The starting design was an antibody Fv set against an Lsr2 family protein from Microbacteriaceae. The structures and binding changes described here were all computed, and none was measured.

Target sequence: MAKKTTTQLVDDLDGTVLDEDGTTVSFSVDGTDYEIDLGAEHADELREAFAPYIAAGRKADRGRRGPAPRPLSKAATSGDAAERSEARDWLRDDGHKVGVRGRISAELMALFRNR

Starting design: VH: EVQLVQSGAEVKKPGASVKVSCKASGYTIEEHTHYWVRQAPGQGLEWIGEIDKLVSELNFNEKFKSRATLTVDTSTSTAYLELSSLRSEDTAVYYCARAGKDAYWGQGTLVTVSS VL: DIQMTQSPSSLSASVGDRVTITCKASQNVYSWVAWFQQKPGKAPKGLIRSSSKLQSGVPSRFSGSGSGTDFTLTISSLQPEDFATYYCQQNYGDTDTFGQGTKVEIK

Predicted starting complex, target first:
């Protein structure tokens, strides 16, 4: 049987099925990386919870010594998530049932990128 | 011009199988999801299932899952529905359709199942 | 399965009337609802995809709206050629489902 993978975006905190304003937020704690799917309000709450620590903290630059490494920006991370989100919308609009999160097959990404 | 042209009407006895063809032109058949819908006389539309050939994904209405087979032959640009173990209640017009930004439908194939 | 419930089942209206057909999903389907028109003896024709996006060649008197569970097809000024049965379809879930149809009759 061919396998159909369809994933609804669900807020990981309360199980609410999310509409188009849901997002995947990446964060790290003590070197361990996490991803969480959240509605807009929960995403804002997460960012607000980190705000005092970000304000008091220092940005860490973990590059090699030498020419200053390009820091990984939130825009670059958001760019990858933004590309996947745009691809999901476009692919669904074009009739492919992609999940609301997770990986998109290389074949489908190629279809999107060659659009 | 996108077109879907289906095979002609069929008359079958209960217990037989039918295979309806759907010839696609004007596009690359494996780049789009195709789905099948039937309509019994005087009744509404009933979704049978879909095939996304690009990623080898199939989804079926549970009602038909054990009896329906969906295929796409890329060399002939033709989608197929095969329905086995036919019953009189399978008498209907069968449509193929291409999903996407514009939906396209075949002209329909009447399948009559009678003793 | 996600059920789609259309209302009304049928209606009669005059040329020039504004016609509204509604469709309710049994669970959140986001914006992944399409609308189709079917005339007697013909294949369905796509009108609206993704709740509100008009398909090519469809007259601008047709419009769609809604998200979540409640969806509406509107014909702003009914024409004689709009006599048909209209279906909504959700294509969010693994299985698609159609509403039961709304027959629009011209008085």

Binder residues carry H: or L: for the heavy or light chain, and target residues have no prefix. Numbering is sequential along each chain.

The Fv straddled two target helices and a loop between them. On the first helix, H:K101 formed salt bridges with D93 and D94, while L:R49, L:S50 and L:K53 converged on D93 and L:W32 lay against R92. In the loop, H:T33 and H:A99 met G95, H:D52 hydrogen-bonded to H96, and H:E50 and L:D96 paired with K97. On the second helix, H:L54, H:V55 and H:E31 rested on E107, L108 and L111, respectively. This design was the current lead at the outset.

## Round 1: H:L58 and H:K101

The changes were H:L58->K and H:K101->G. The leucine had no steady target contact, whereas the lysine bridged to D93 and D94 and shared a backbone hydrogen bond with D93.

Predicted binding was reduced, and the complex could not be modelled with confidence. Glycine cannot supply the lysine's charge, a plausible cost beside two aspartates, although the changes were not separated.

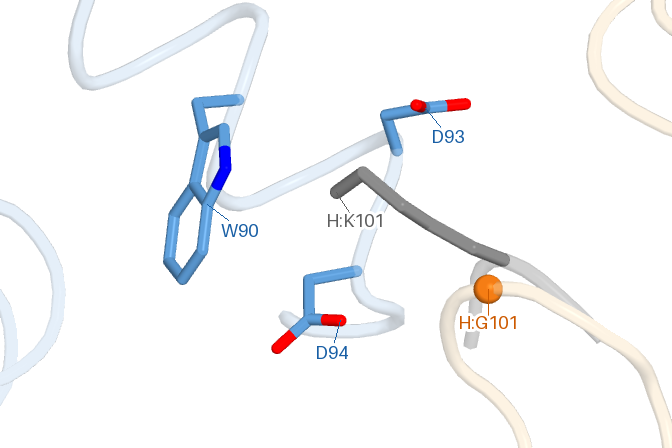
H:K101->G, overlaid on the earlier pose near W90, D93 and D94, with the old side chain gray, the new one orange and target residues blue. The close-ups each come from a single predicted structure, whose polar contacts are dashed; the description keeps to bonds found in a majority of the models.

## Round 2: H:N59 and L:S31

H:N59->F and L:S31->D replaced two polar residues, neither in steady contact with the target.

The pair was predicted to destabilize the complex. No reliable pose emerged, so the cause was uncertain, but the aspartate may have been unwelcome near the acidic first helix.

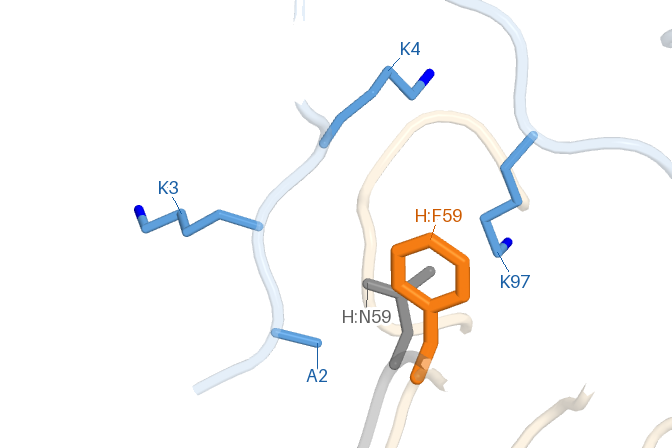
H:N59->F, with target residues A2, K3, K4 and K97.

## Round 3: H:L58 and L:R49

H:L58->Q came with L:R49->D. The leucine made no lasting contact, while the framework arginine lay against D93 in a salt bridge.

The modelled interface deteriorated, leaving the Fv's placement uncertain. Reversing the charge beside D93 probably turned attraction into repulsion. Loss of H:L58, shared with round 1, could also have contributed.

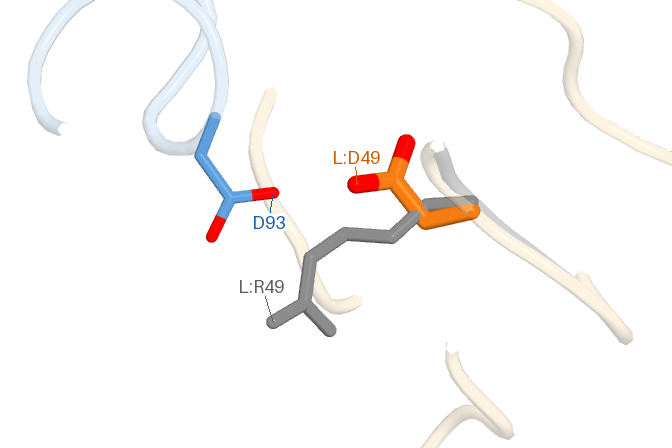
L:R49->D, overlaid on the earlier pose beside D93.

## Round 4: H:E31 and H:V55

This round combined H:E31->N and H:V55->R. The glutamate touched L111 and hydrogen-bonded to H96 through its backbone, and the valine rested on L108.

Predicted binding was reduced, with no trustworthy pose to inspect. A long, charged arginine may have suited L108 poorly, and the shorter asparagine may have fallen short of L111.

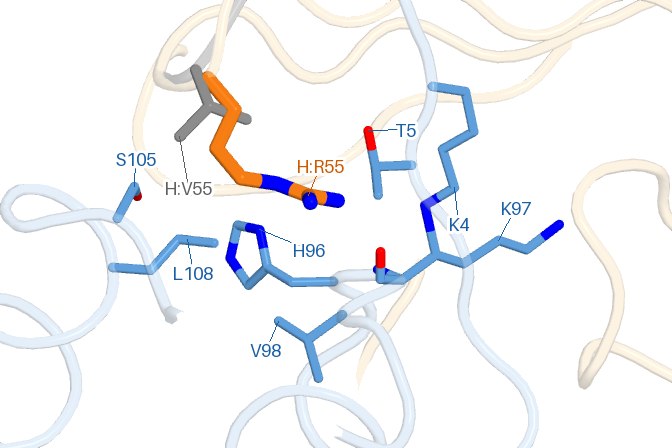
H:V55->R, overlaid on the earlier pose among target residues including H96, K97, S105 and L108.

## Round 5: H:G100 and L:T95

H:G100->R and L:T95->R introduced two arginines. The glycine in CDR-H3 only grazed D93, D94 and G95, and the threonine grazed K97.

Together they were predicted to destabilize the complex, and its geometry was unresolved. One arginine may have lacked room at the glycine site, while the other may have repelled K97.

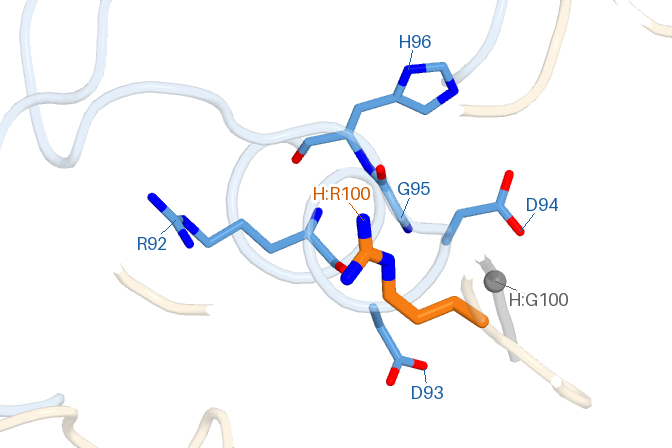
H:G100->R, overlaid on the earlier pose beside the target stretch from R92 to H96.

## Round 6: H:L54 and H:G100

H:L54->F and H:G100->Y added aromatic rings in place of a leucine that leaned on E107 and the glycine skirting D93 to G95.

The modelled interface deteriorated, and no dependable arrangement was found. Either ring might have been too bulky for its site.

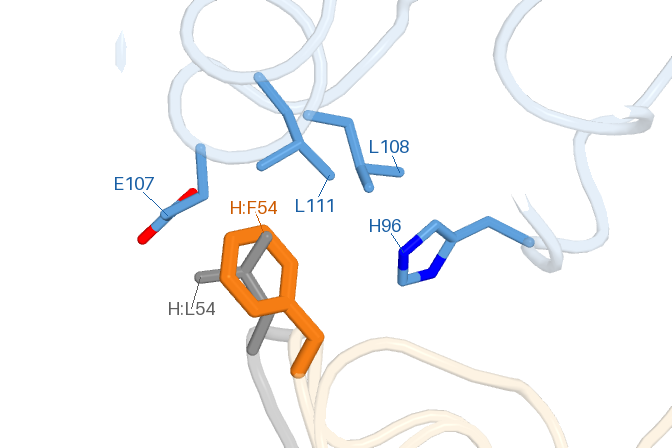
H:L54->F, with H96, E107, L108 and L111.

## Round 7: H:G100 and L:Y92

H:G100->D was paired with L:Y92->N. The glycine lay at the edge of D93, D94 and G95, and the tyrosine's backbone hydrogen-bonded to R92.

Predicted binding was reduced, and the pose was too uncertain to yield contacts. The new aspartate would have faced two like charges, and asparagine gave up the tyrosine's broad surface. Either could have mattered.

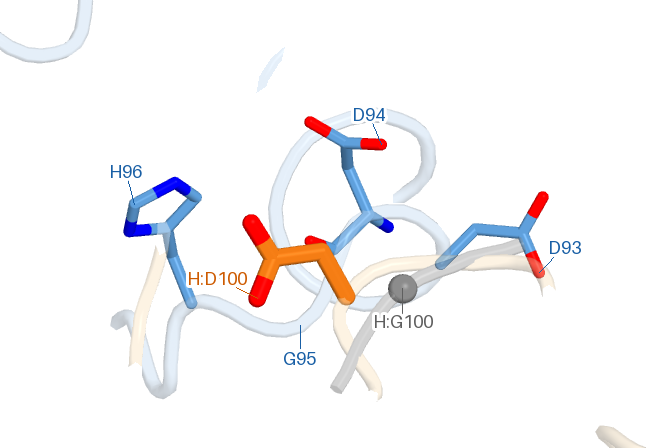
H:G100->D, overlaid on the earlier pose near D93, D94, G95 and H96.

## Round 8: H:K101 and L:S31

The changes were H:K101->R and L:S31->K. The original lysine engaged D93 and D94, while the serine had no steady partner.

Predicted binding was improved, and this variant became the current lead. In a shifted pose, H:R101 kept both salt bridges, lay against W90, D93 and D94, and hydrogen-bonded to the W90 backbone. L:K31 formed a salt bridge with D89. L:W32 also gained contact with D89 and D93, and L:Y92 settled against R92.

Arginine's flat guanidinium group offers more hydrogen-bond donors and packing surface than lysine's amine, and the new lysine reached another acid. Both plausibly helped, though neither was tested alone.

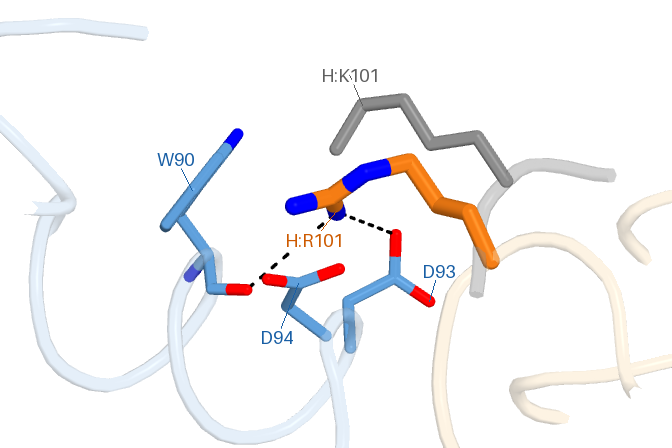
H:K101->R, with W90, D93 and D94.

## Round 9: H:E57 and L:G93

H:E57->Q accompanied L:G93->S. The glutamate only brushed K97, and the glycine hydrogen-bonded to K97 through its backbone.

The pair was predicted to stabilize the complex and was carried into the current lead. Both positions kept their previous contacts, while L:N91 lost its backbone hydrogen bond to R92. The contacts did not explain the gain.

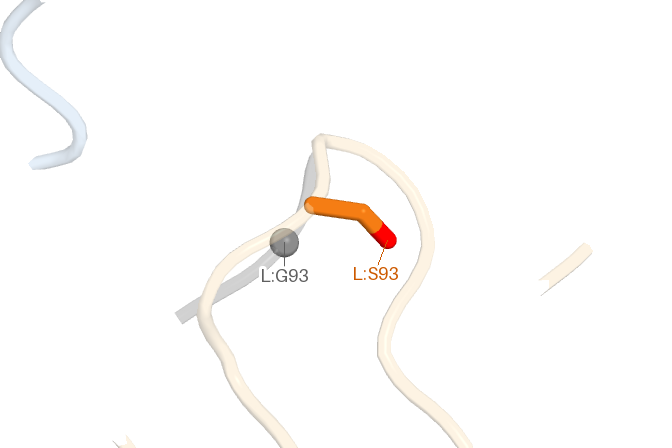
L:G93->S, with no target residue close enough to be drawn.

## Round 10: H:D52 and H:G100

H:D52->H and H:G100->Y replaced the aspartate hydrogen-bonded to H96 and the glycine bordering D93 to G95.

Predicted binding was reduced. H:H52 kept a hydrogen bond to H96 and pressed against it, and H:Y100 touched G95. H:L54 reached L111, H:Q57 met K97 and L:N91 regained its bond, but H:E31 lost its backbone bond to H96. Added contacts were thus not enough. As in round 6, the tyrosine may have strained a site better suited to glycine.

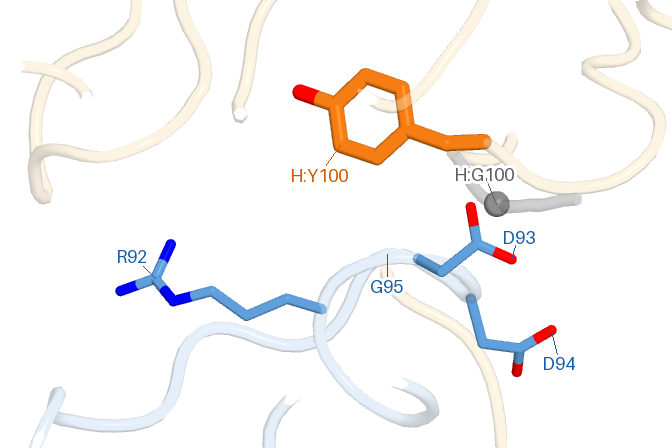
H:G100->Y, with R92, D93, D94 and G95.

## Round 11: L:Y30 and L:Y92

L:Y30->E and L:Y92->F altered two tyrosines. The first grazed D14, and the second lay against R92 and hydrogen-bonded to it through the backbone.

Predicted binding was essentially unchanged, so the current lead stayed. L:F92 kept the backbone bond but now rested on V100, which L:E30 only brushed. The H:L54 contact with L111 and the L:N91 bond appeared here too. The hydroxyl of L:Y92 seemed dispensable with the ring retained.

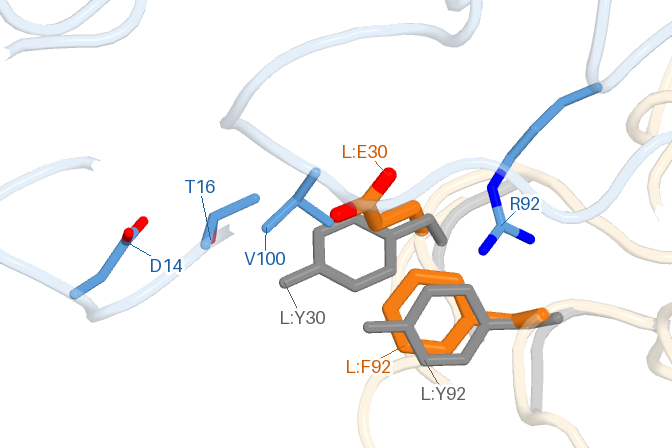
L:Y92->F and L:Y30->E, with D14, T16, R92 and V100.

## Round 12: H:D52 and L:Y30

H:D52->S came with L:Y30->F. The aspartate hydrogen-bonded to H96, and the tyrosine had only a glancing contact with D14.

The modelled interface was about as good as before, and neither change was kept. H:S52 scarcely reached H96 and L:F30 had no steady partner, while H:L54 and L:N91 made the same gains as in round 11. The aspartate's hydrogen bond apparently contributed little, unless those gains offset its loss.

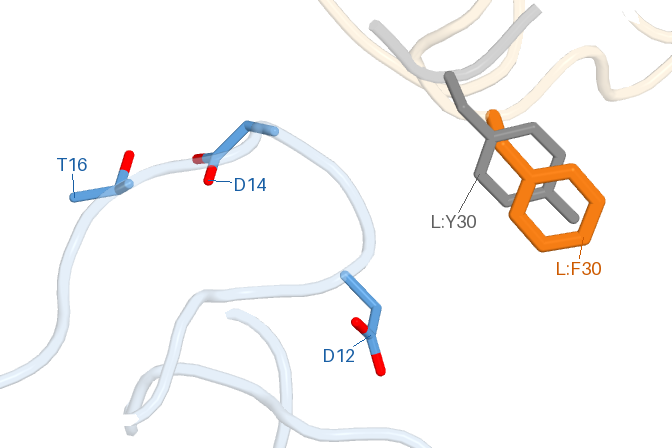
L:Y30->F, with D12, D14 and T16.

## Round 13: H:G100 and L:N28

H:G100->R was combined with L:N28->K. The glycine skimmed D93 to G95, and the asparagine had no regular target contact.

These changes were predicted to destabilize the complex. H:R100 hydrogen-bonded to the R92 backbone and lay against D93 without forming a salt bridge, while L:K28 found no partner. Every variant replacing this glycine had fared worse, whether the replacement was basic, acidic or aromatic. That suggested a need for little bulk or a flexible backbone, although a second change was always present.

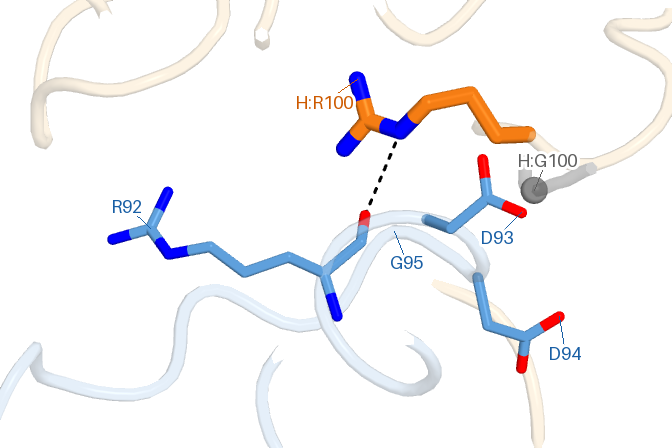
H:G100->R, with R92, D93, D94 and G95.

## Round 14: H:E31 and L:R49

H:E31->Q and L:R49->Y each removed a charge. The glutamate touched L111 and bonded to H96 through its backbone, and the arginine formed a salt bridge with D93.

Predicted binding was practically unchanged, and the current lead was retained. H:Q31 preserved both contacts, L:Y49 lay against D93 without a salt bridge, and L:N91 recovered its bond to R92. With other cations already around D93, a neutral ring may have been tolerable where the aspartate of round 3 was not.

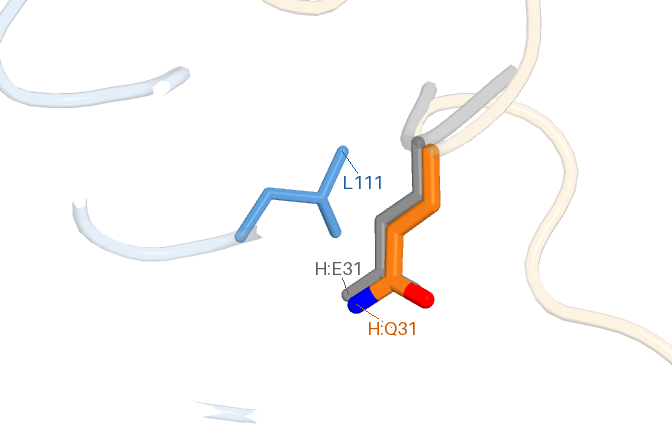
H:E31->Q, beside L111.

## Round 15: H:H32 and H:D52

The changes were H:H32->K and H:D52->L. The histidine made only light contact with D94 and H96, and the aspartate hydrogen-bonded to H96.

The modelled interface improved, making this variant the current lead. H:K32 formed a salt bridge with D94, and H:L52 lay against H96. H:T33 switched its hydrogen bond from the G95 backbone to H96, while H:E31 lost its bond to H96. H:L54 gained contact with L111, and H:V55 with E107.

Lysine probably complemented the acidic helix better than a largely neutral histidine, and leucine may have covered the H96 ring while threonine supplied a polar partner. Their separate shares were unknown.

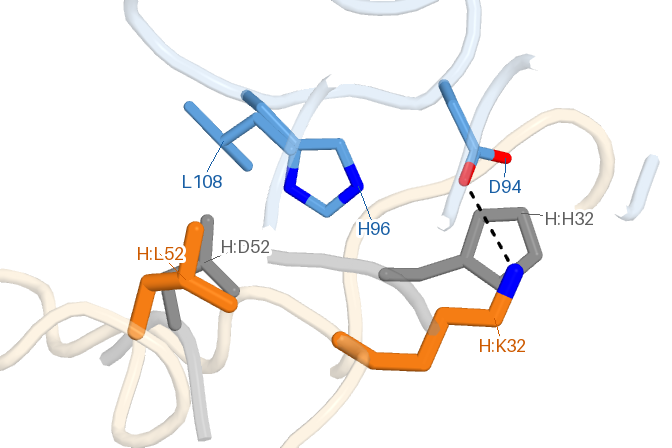
H:D52->L and H:H32->K, with D94, H96 and L108.

## What the target wants from a binder

The best design overall carried H:H32->K, H:D52->L, H:E57->Q, H:K101->R, L:S31->K and L:G93->S. Its predicted binding was greatly improved over the start, with moderate confidence in the modelled interface.

Final design: VH: EVQLVQSGAEVKKPGASVKVSCKASGYTIEEKTHYWVRQAPGQGLEWIGEILKLVSQLNFNEKFKSRATLTVDTSTSTAYLELSSLRSEDTAVYYCARAGRDAYWGQGTLVTVSS VL: DIQMTQSPSSLSASVGDRVTITCKASQNVYKWVAWFQQKPGKAPKGLIRSSSKLQSGVPSRFSGSGSGTDFTLTISSLQPEDFATYYCQQNYSDTDTFGQGTKVEIK

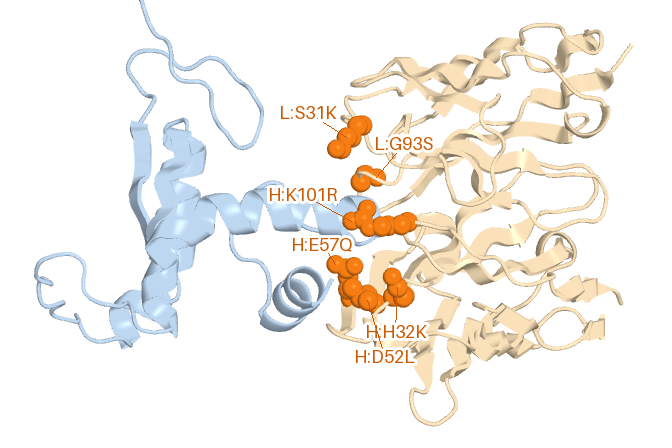
The whole final complex, with the target pale blue, the binder pale orange and side chains that differ from the start as orange spheres.

The predictions favored positive side chains along the acidic helix: L:K31 for D89, H:R101 and L:K53 for D93, and H:K32 for D94. L:R49 also served D93, though tyrosine appeared acceptable there. Aromatic residues at L:32 and L:92 supplied packing around R92.

In the loop, the favored design held K97 between the acids H:E50 and L:D96, with hydrogen bonds from H:Q57 and the L:S93 backbone. It met H96 with leucine at H:52 and threonine at H:33. Aliphatic H:L54 and H:V55 covered E107, L108 and L111. Glycine was preferred at H:100, where its backbone bonded to that of D94 in the final model.

Since every change was tested with a partner, the cautions are inferences. The predictions argued against replacing H:G100, stripping the side chain from H:101, placing acids near the aspartate-rich helix, or putting bulkier residues at H:54 and H:55. Added positive charge was favored where it reached a target carboxylate.